Fitting a helical minibinder to a bacterial glutathione peroxidase

A protein surface built largely from loops poses an awkward chemical problem. Aromatic and aliphatic side chains lie among charges and exposed backbone groups, and a partner must cover the nonpolar parts without stripping water from polar groups that it cannot satisfy. The target here, a glutathione peroxidase from Pseudomonadota, presented such a surface to a 67-residue minibinder. All structures and binding outcomes described below were computer predictions, and none was measured.

Target sequence: MHRNLMNWLFGLCALLSGLQIANAANSCSPLLSHTFPRLQDEAPQNLCQYQGKVILVVNTASFCGFTSQYEGLEKIYAKYKDQGFVVLGFPSNDFGQQEPGSNKDIADFCKNTYDVKFPMFSKSAVSGSNPNPLFKMLIAKTGTTPKWNFYKYLIDRNGNVIDSYGSMTKPTSSSITNQIEKLLGEKAQ

Starting binder sequence: DDHEEEELTEMMIEMMEEMAEESGDEEAKDALEDFIELLEQGKLSFQDVVNFFLDFMEYMAKQAAKQ

Backbone model:
Amino acid sequence: MHRNLMNWLFGLCALLSGLQIANAANSCSPLLSHTFPRLQDEAPQNLCQYQGKVILVVNTASFCGFTSQYEGLEKIYAKYKDQGFVVLGFPSNDFGQQEPGSNKDIADFCKNTYDVKFPMFSKSAVSGSNPNPLFKMLIAKTGTTPKWNFYKYLIDRNGNVIDSYGSMTKPTSSSITNQIEKLLGEKAQ
Amino acid sequence: DDHEEEELTEMMIEMMEEMAEESGDEEAKDALEDFIELLEQGKLSFQDVVNFFLDFMEYMAKQAAKQ
Repeated sequence: MHRNLMNWLFGLCALLSGLQIANAANSCSPLLSHTFPRLQDEAPQNLCQYQGKVILVVNTASFCGFTSQYEGLEKIYAKYKDQGFVVLGFPSNDFGQQEPGSNKDIADFCKNTYDVKFPMFSKSAVSGSNPNPLFKMLIAKTGTTPKWNFYKYLIDRNGNVIDSYGSMTKPTSSSITNQIEKLLGEKAQ
Repeated sequence: DDHEEEELTEMMIEMMEEMAEESGDEEAKDALEDFIELLEQGKLSFQDVVNFFLDFMEYMAKQAAKQ
């Protein structure tokens, strides 16, 4: 009686431990546990939908000298999306007042000029005293605050921030694409 | 005030031009050309110039550390 009860309790604890491990594998990382309005229609988008993907987060502007980077961002998005890569664009007017327009103006620019197909979100702050919740975490994790338009933050499949890149690093540069390919070869945990 | 900012802007641009030329870094050269075009169009405040200068200096420091 006593030995059988202990064996039964031990087996139950092992089953519960196994269930906890499996459930933890499906949880959304804290970095992605944020909701932002979609640029085109302001529909709320929870970033947990991108859990398990390799993610490049970029602060953007329509009137910056780097707007040709939209073409490069679209090229790498198209190249890698079917392997689990996504670009997330966060328009901001923080630098040089280079994004003064409405969300509709921004959406029209991205569509008409560069045919942007990667997700874009409503305009927000990415620097200063009150950056949006995602950029607040990106800055804290990297020690790198965006200093100009088109800063880039690379995130692995597990929601870890791997690296950041300044404005002058083109999206198609080997320093970025080599890392994207490396991270795409790693399994989500 | 405005004269001091114009002089500092010219100094920062000249420094960045010299650094980009000496390095041979095409990304730095291209970025600086685009920035100068915006500056010539009158689209940038002095704070914008300072912000870009710091971004440029950080980039160039990272490139030098790789060598």

The starting design laid its second and third helices against the target's Phe66, Trp148 and Met168, with salt bridges to the target's Lys147 and Lys170. Each mutant was made from, and compared with, the best design so far, called the template. All mutations were in the binder.

1. Asp30Asn/Ala31His altered two residues of the second helix: Asp30 formed a salt bridge with target Lys170, and Ala31 rested against target Phe66 and Met168. The pair was predicted to be tolerated, without clear gain, and was not kept. His31 touched the same partners, while Asn30 had no stable contact, suggesting that this salt bridge was dispensable.

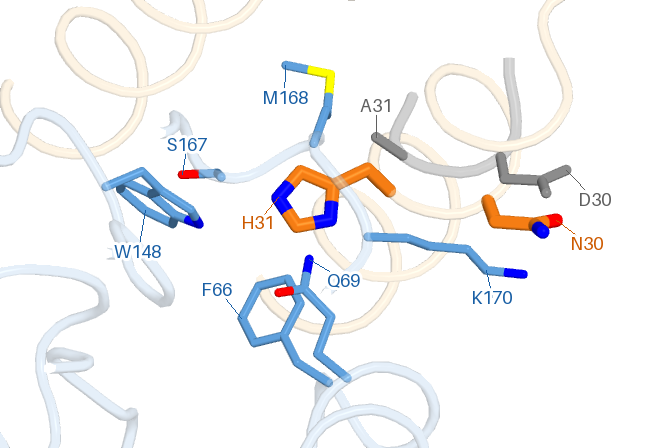
Asp30Asn/Ala31His near target Phe66, Met168 and Lys170, with old side chains in gray, new ones in orange and target residues in blue. Throughout, dashed lines are the polar contacts of just the one model drawn; only those that persist from model to model count as bonds in the text.

2. In Phe52Tyr/Lys62Asp, the original phenylalanine lay against target Phe66 and Trp148, and the lysine grazed target Ser164. The mutant was a poorer predicted binder and was discarded. It could not be placed reliably on the target. Burying a hydroxyl among aromatic rings may have been costly, although the charge reversal could also have contributed.

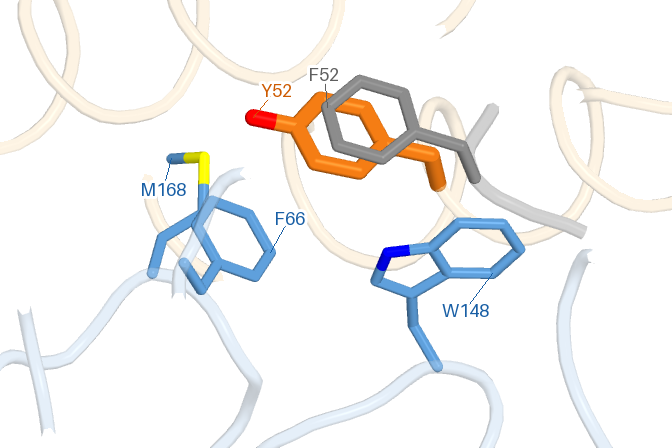
Phe52Tyr beside target Phe66, Trp148 and Met168.

3. Asp55Ile replaced a third-helix aspartate that contacted target Trp148 and Tyr151 and hydrogen-bonded to target Tyr151 and Ser167. The mutation was predicted to be damaging, and the template stood. No dependable complex emerged, leaving open whether the lost hydrogen bonds or the branched bulk of isoleucine mattered.

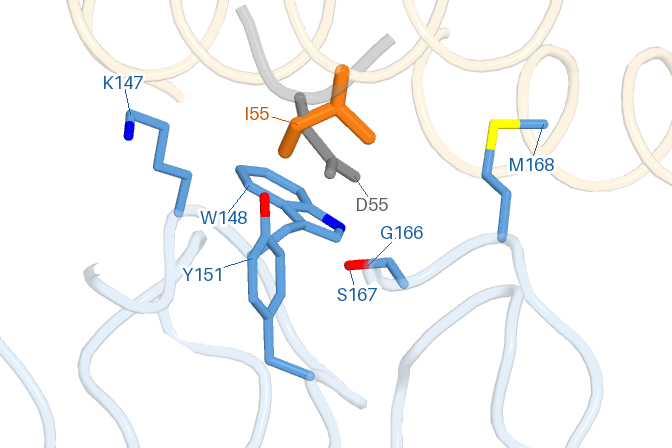
Asp55Ile among target Trp148, Tyr151 and Ser167.

4. Asp55Ala removed the same carboxylate, the partner of target Tyr151 and Ser167. This mutant was a far better predicted binder and became the template. Ala55 sat against target Tyr151. Elsewhere, binder Glu27 gained a hydrogen bond to the backbone of target Lys170, binder Asp30 packed against that lysine, and binder Phe52 reached target Met168. A methyl group probably avoided the cost of dehydrating a charge and, unlike isoleucine, left room for the helices to settle.

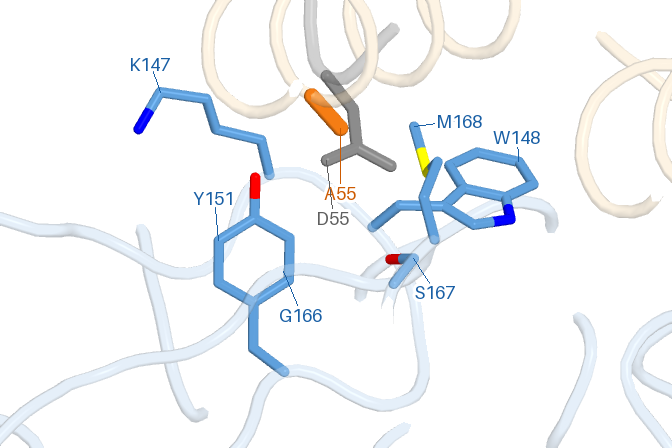
Asp55Ala with target Trp148, Tyr151, Ser167 and Met168.

5. Glu27Tyr/Asp48Thr/Glu58Ser exchanged three acidic residues. Glu27 and Asp48 hydrogen-bonded to the target backbone at Lys170 and Gly96, respectively, while Glu58 paired with target Lys147 and hydrogen-bonded to target Tyr151. Predicted to be severely damaging, the combination was dropped. The binding geometry became uncertain, perhaps because several polar anchors were removed together.

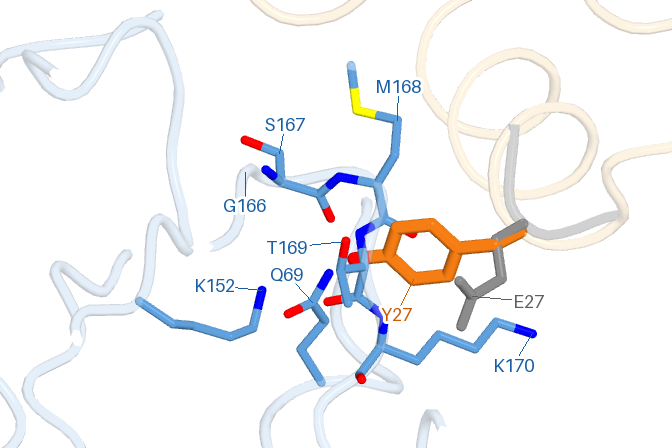
Glu27Tyr, overlaid on the template's pose, near target Thr169 and Lys170.

6. Glu18Gln/Ala55Gln changed a first-helix residue with no lasting target contact and the alanine facing target Tyr151. The result was a much poorer predicted binder, which was not retained. Gln18 stayed clear of the target. Gln55 touched target Lys147, Trp148 and Tyr151, but the binder's hydrogen bond and salt bridge to target Lys170 disappeared. As with isoleucine, extra bulk at position 55 plausibly disturbed the fit.

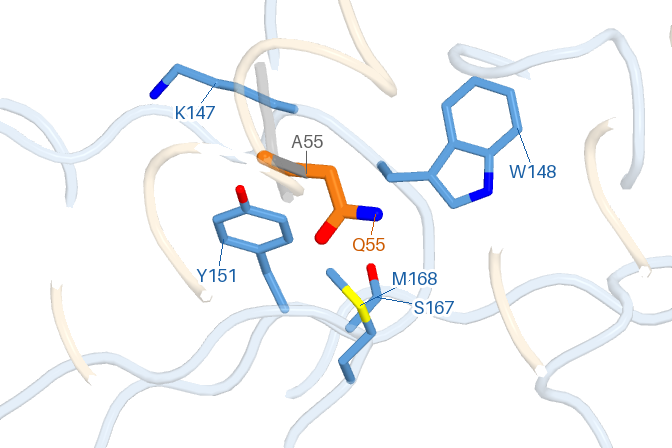
Ala55Gln beside target Lys147, Trp148 and Tyr151.

7. Glu27Phe/Asn51Trp put aromatic rings where Glu27 had bonded to the backbone of target Lys170 and Asn51 had leaned on target Trp148. The pair was predicted to be highly damaging and was set aside. No trustworthy arrangement was found, so crowding at Trp148 and loss of the hydrogen bond both remained possible causes.

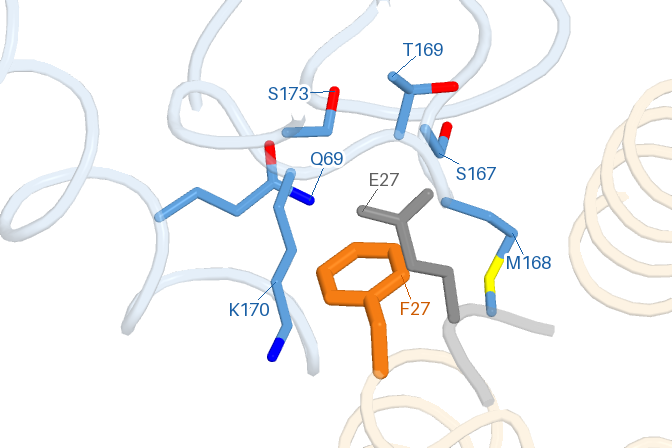
Glu27Phe near target Thr169, Lys170 and Ser173.

8. Tyr59His substituted the ring that covered target Met168. The mutant was neither a better nor a poorer predicted binder, and the template kept its tyrosine. His59 still lay against the methionine, which suggested that a smaller aromatic face could serve and that the phenolic hydroxyl was unnecessary.

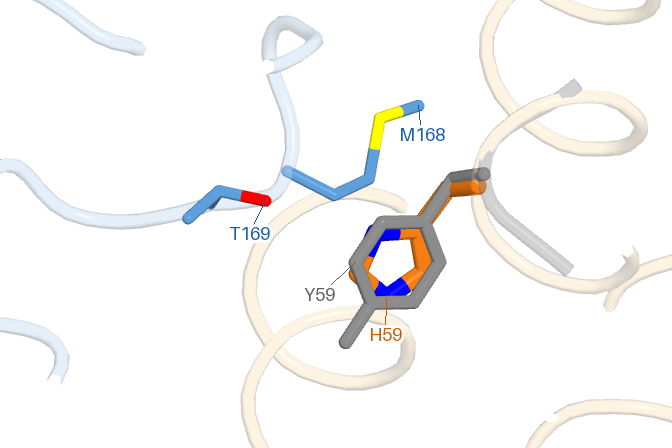
Tyr59His next to target Met168 and Thr169.

9. In Leu38Gln/Leu44Phe/Phe46Tyr, Leu38 had contacted target Gln98, the loop residue Leu44 had only brushed target Gly96, Gln98 and Trp148, and Phe46 had no persistent partner. The set was predicted to be advantageous, and all three mutations entered the template. Gln38 hydrogen-bonded to Gln98, Phe44 packed against the residues that leucine had brushed, and Tyr46 remained outside the interface. Binder Glu27 also replaced Asp30 as the salt-bridge partner of target Lys170. Amide pairing and fuller coverage of the target loops probably helped, though neither was tested alone.

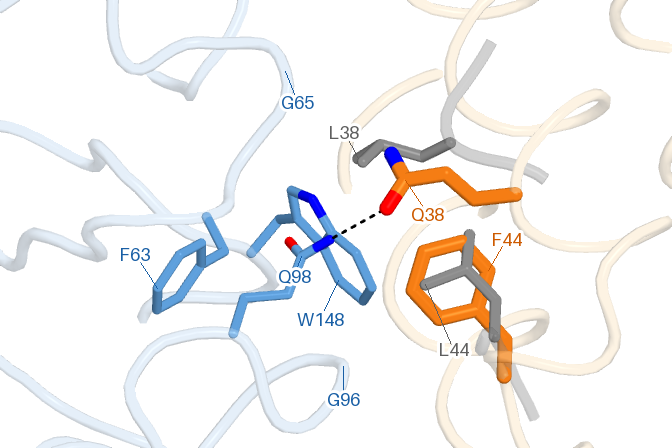
Leu38Gln/Leu44Phe with target Gly96, Gln98 and Trp148.

10. Phe44Arg/Tyr59His replaced the loop ring on target Gly96, Gln98 and Trp148, along with the tyrosine on target Met168. A far poorer predicted binder resulted, and the template was unchanged. His59 kept its contact, whereas Arg44 retained only Gln98. Since histidine had been tolerated in the previous template, exchanging the loop's aromatic ring for a flexible cation was the likelier cause.

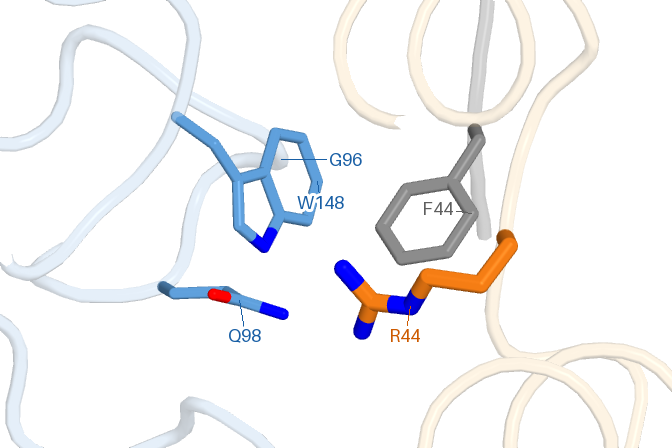
Phe44Arg facing target Gly96, Gln98 and Trp148.

11. Asp34Asn/Lys62Leu altered an aspartate in marginal contact with target Gly65 and a lysine hydrogen-bonded to the backbone of target Ser164. These mutations were predicted to be neutral together and were not carried forward. Asn34 still only skimmed Gly65, and Leu62 lost contact with the target, implying that the lysine's hydrogen bond contributed little.

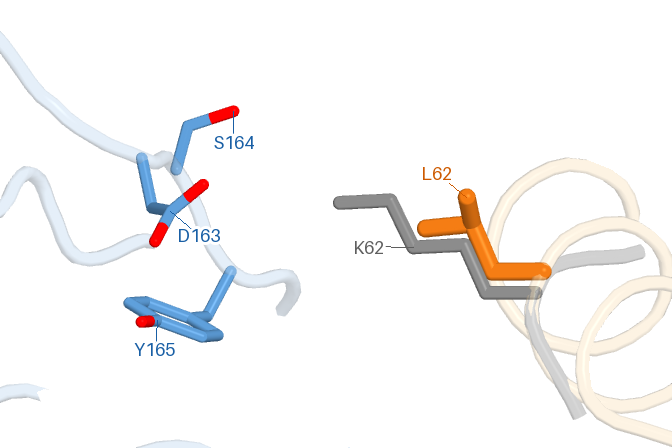
Lys62Leu near target Asp163, Ser164 and Tyr165.

12. Asn51Gln/Phe52Arg/Lys66His changed two neighbors resting on target Trp148 and a lysine that just reached target Ser175. This much poorer predicted binder was rejected. It had no well-defined position on the target. A charge introduced into the aromatic contact at position 52 was a reasonable explanation, but the three effects could not be separated.

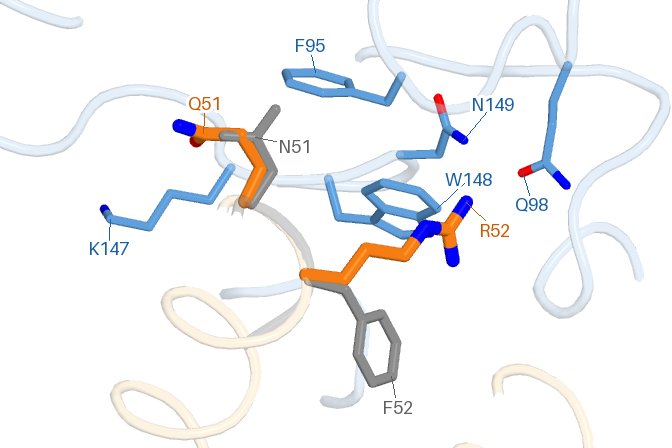
Asn51Gln/Phe52Arg, overlaid on the template's pose, beside target Lys147, Trp148 and Asn149.

13. Phe52Leu changed only the phenylalanine lying against target Trp148. Although it preserved nonpolar character, the mutation was predicted to be strongly damaging, and phenylalanine stayed. Leu52 still touched Trp148, but binder Glu27 lost its salt bridge to target Lys170, Ala31 its contact with target Met168, and Gln38 its hydrogen bond to target Gln98. The phenyl ring therefore seemed to help position the wider interface.

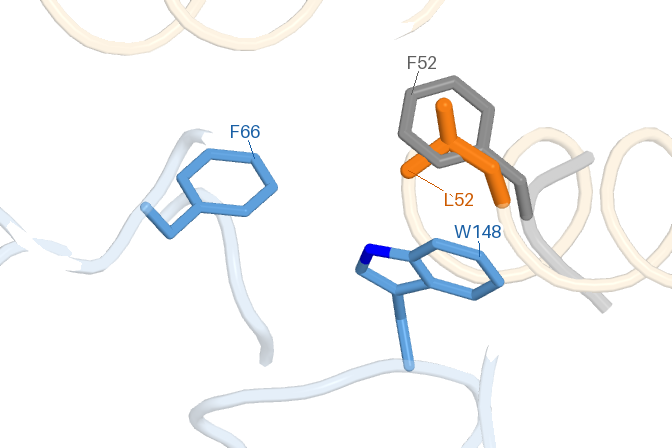
Phe52Leu with target Phe66 and Trp148.

14. Tyr59Ile placed a branched aliphatic residue where tyrosine had covered target Met168. The mutant was a far poorer predicted binder and was abandoned. Its contacts could not be assigned with confidence. Given the tolerance of histidine, the methionine probably favored a flat ring, as is common in sulfur–aromatic interactions.

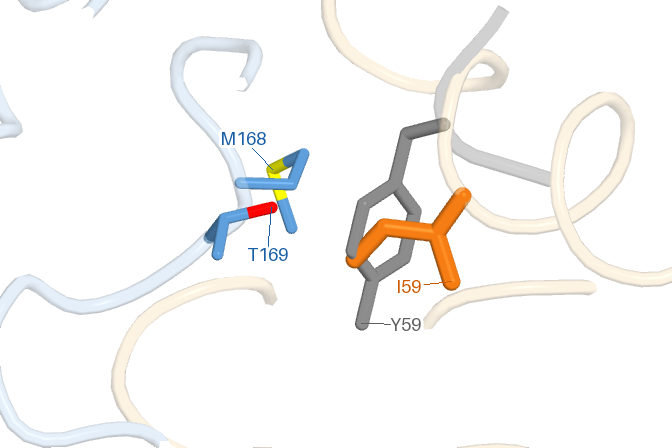
Tyr59Ile beside target Met168 and Thr169.

15. Glu27Asp/Asp48Tyr shortened the partner of target Lys170 and replaced the aspartate that touched target Trp148 and bonded to the backbone of target Gly96. The pair was predicted to be very damaging and was not adopted. Asp27 preserved the salt bridge, while Tyr48 spread over target Phe95, Gly96, Gln97 and Trp148 without the hydrogen bond. Broader packing apparently could not replace that bond, although an effect of the shorter Asp27 was not excluded.

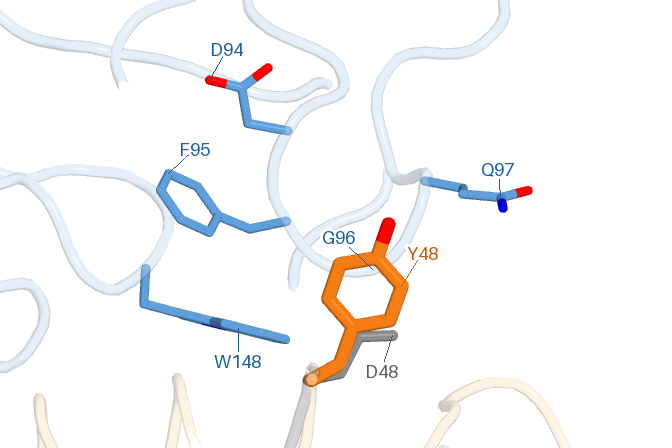
Asp48Tyr among target Phe95, Gly96, Gln97 and Trp148.

16. Phe35Tyr/Asp48Val/Tyr59Leu involved two residues bordering target Trp148, of which Asp48 also bonded to target Gly96, and the ring on target Met168. The template was retained, as this was a much poorer predicted binder. No reliable binding mode was obtained. Valine's inability to form a side-chain hydrogen bond and leucine's lack of a ring may both have mattered, as may the added hydroxyl.

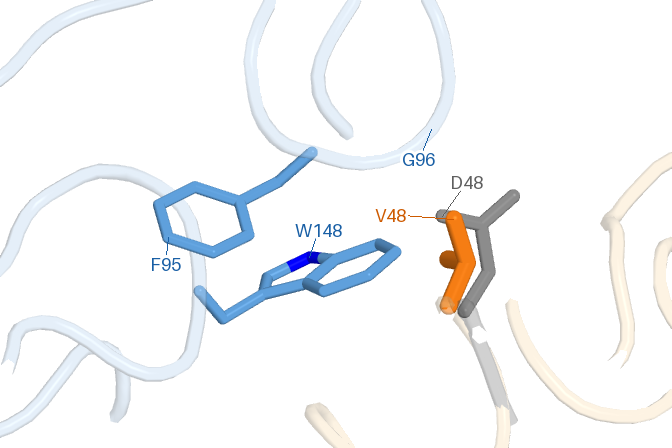
Asp48Val, overlaid on the template's pose, near target Phe95, Gly96 and Trp148.

17. Ala31Gly/Asp34Lys removed a methyl group from beside target Phe66 and Met168 and reversed a charge lightly touching target Gly65. The combination was predicted to be advantageous and became the template. Gly31 made only faint contact, Lys34 lay against Gly65, and binder Gln38 gained a hydrogen bond to the backbone of target Phe63. The second helix may have settled more favorably along this loop, but neither mutation could be credited separately.

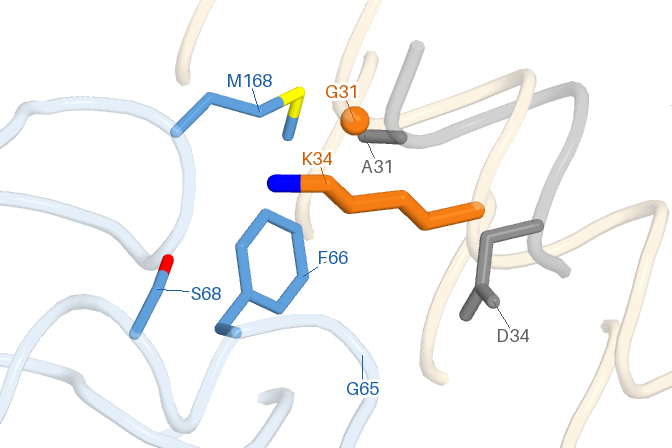
Ala31Gly/Asp34Lys with target Gly65, Phe66 and Met168.

The best design overall carried Ala31Gly/Asp34Lys/Leu38Gln/Leu44Phe/Phe46Tyr/Asp55Ala. It was a far better predicted binder than the starting design, and its interface was modelled with confidence.

Final binder sequence: DDHEEEELTEMMIEMMEEMAEESGDEEAKDGLEKFIEQLEQGKFSYQDVVNFFLAFMEYMAKQAAKQ

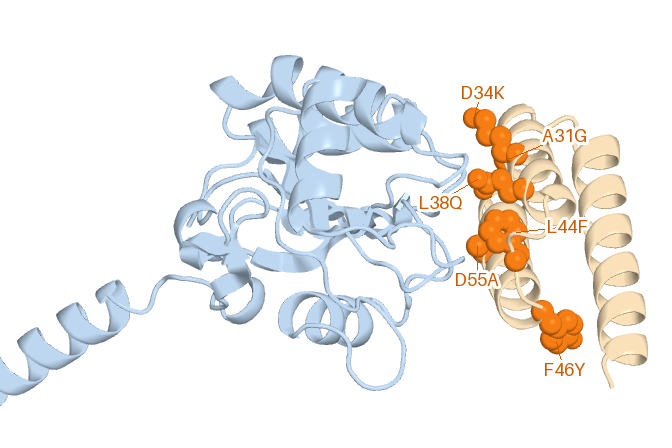
The final complex, with the target in pale blue, the binder in pale orange and side chains that differ from the start as orange spheres.

Taken together, the predictions favored a binder that surrounded target Trp148 with Phe35, Phe44, Asp48, Asn51 and Phe52, and covered target Met168 with Phe56 and Tyr59. Single mutations gave the clearest preferences: a small, uncharged alanine at binder position 55, phenylalanine over leucine at 52, and an aromatic ring, either tyrosine or histidine, at 59.

Around this center, the favored design matched polar groups closely. Binder Asp48 bonded to the target backbone at Gly96, Gln38 to target Phe63 and Gln98, and Glu27 and Glu58 paired with target Lys170 and Lys147, respectively. Support for these residues, as for binder Phe44 and the Gly31/Lys34 pair, came only from combined mutations. The polar contacts of binder positions 30 and 62 appeared expendable. The predictions argued against charge or bulk at 55 and aliphatic replacements at 52 or 59 and, less directly, against arginine at 44 or 52 and the loss of the backbone hydrogen bond at 48, even in exchange for more extensive packing.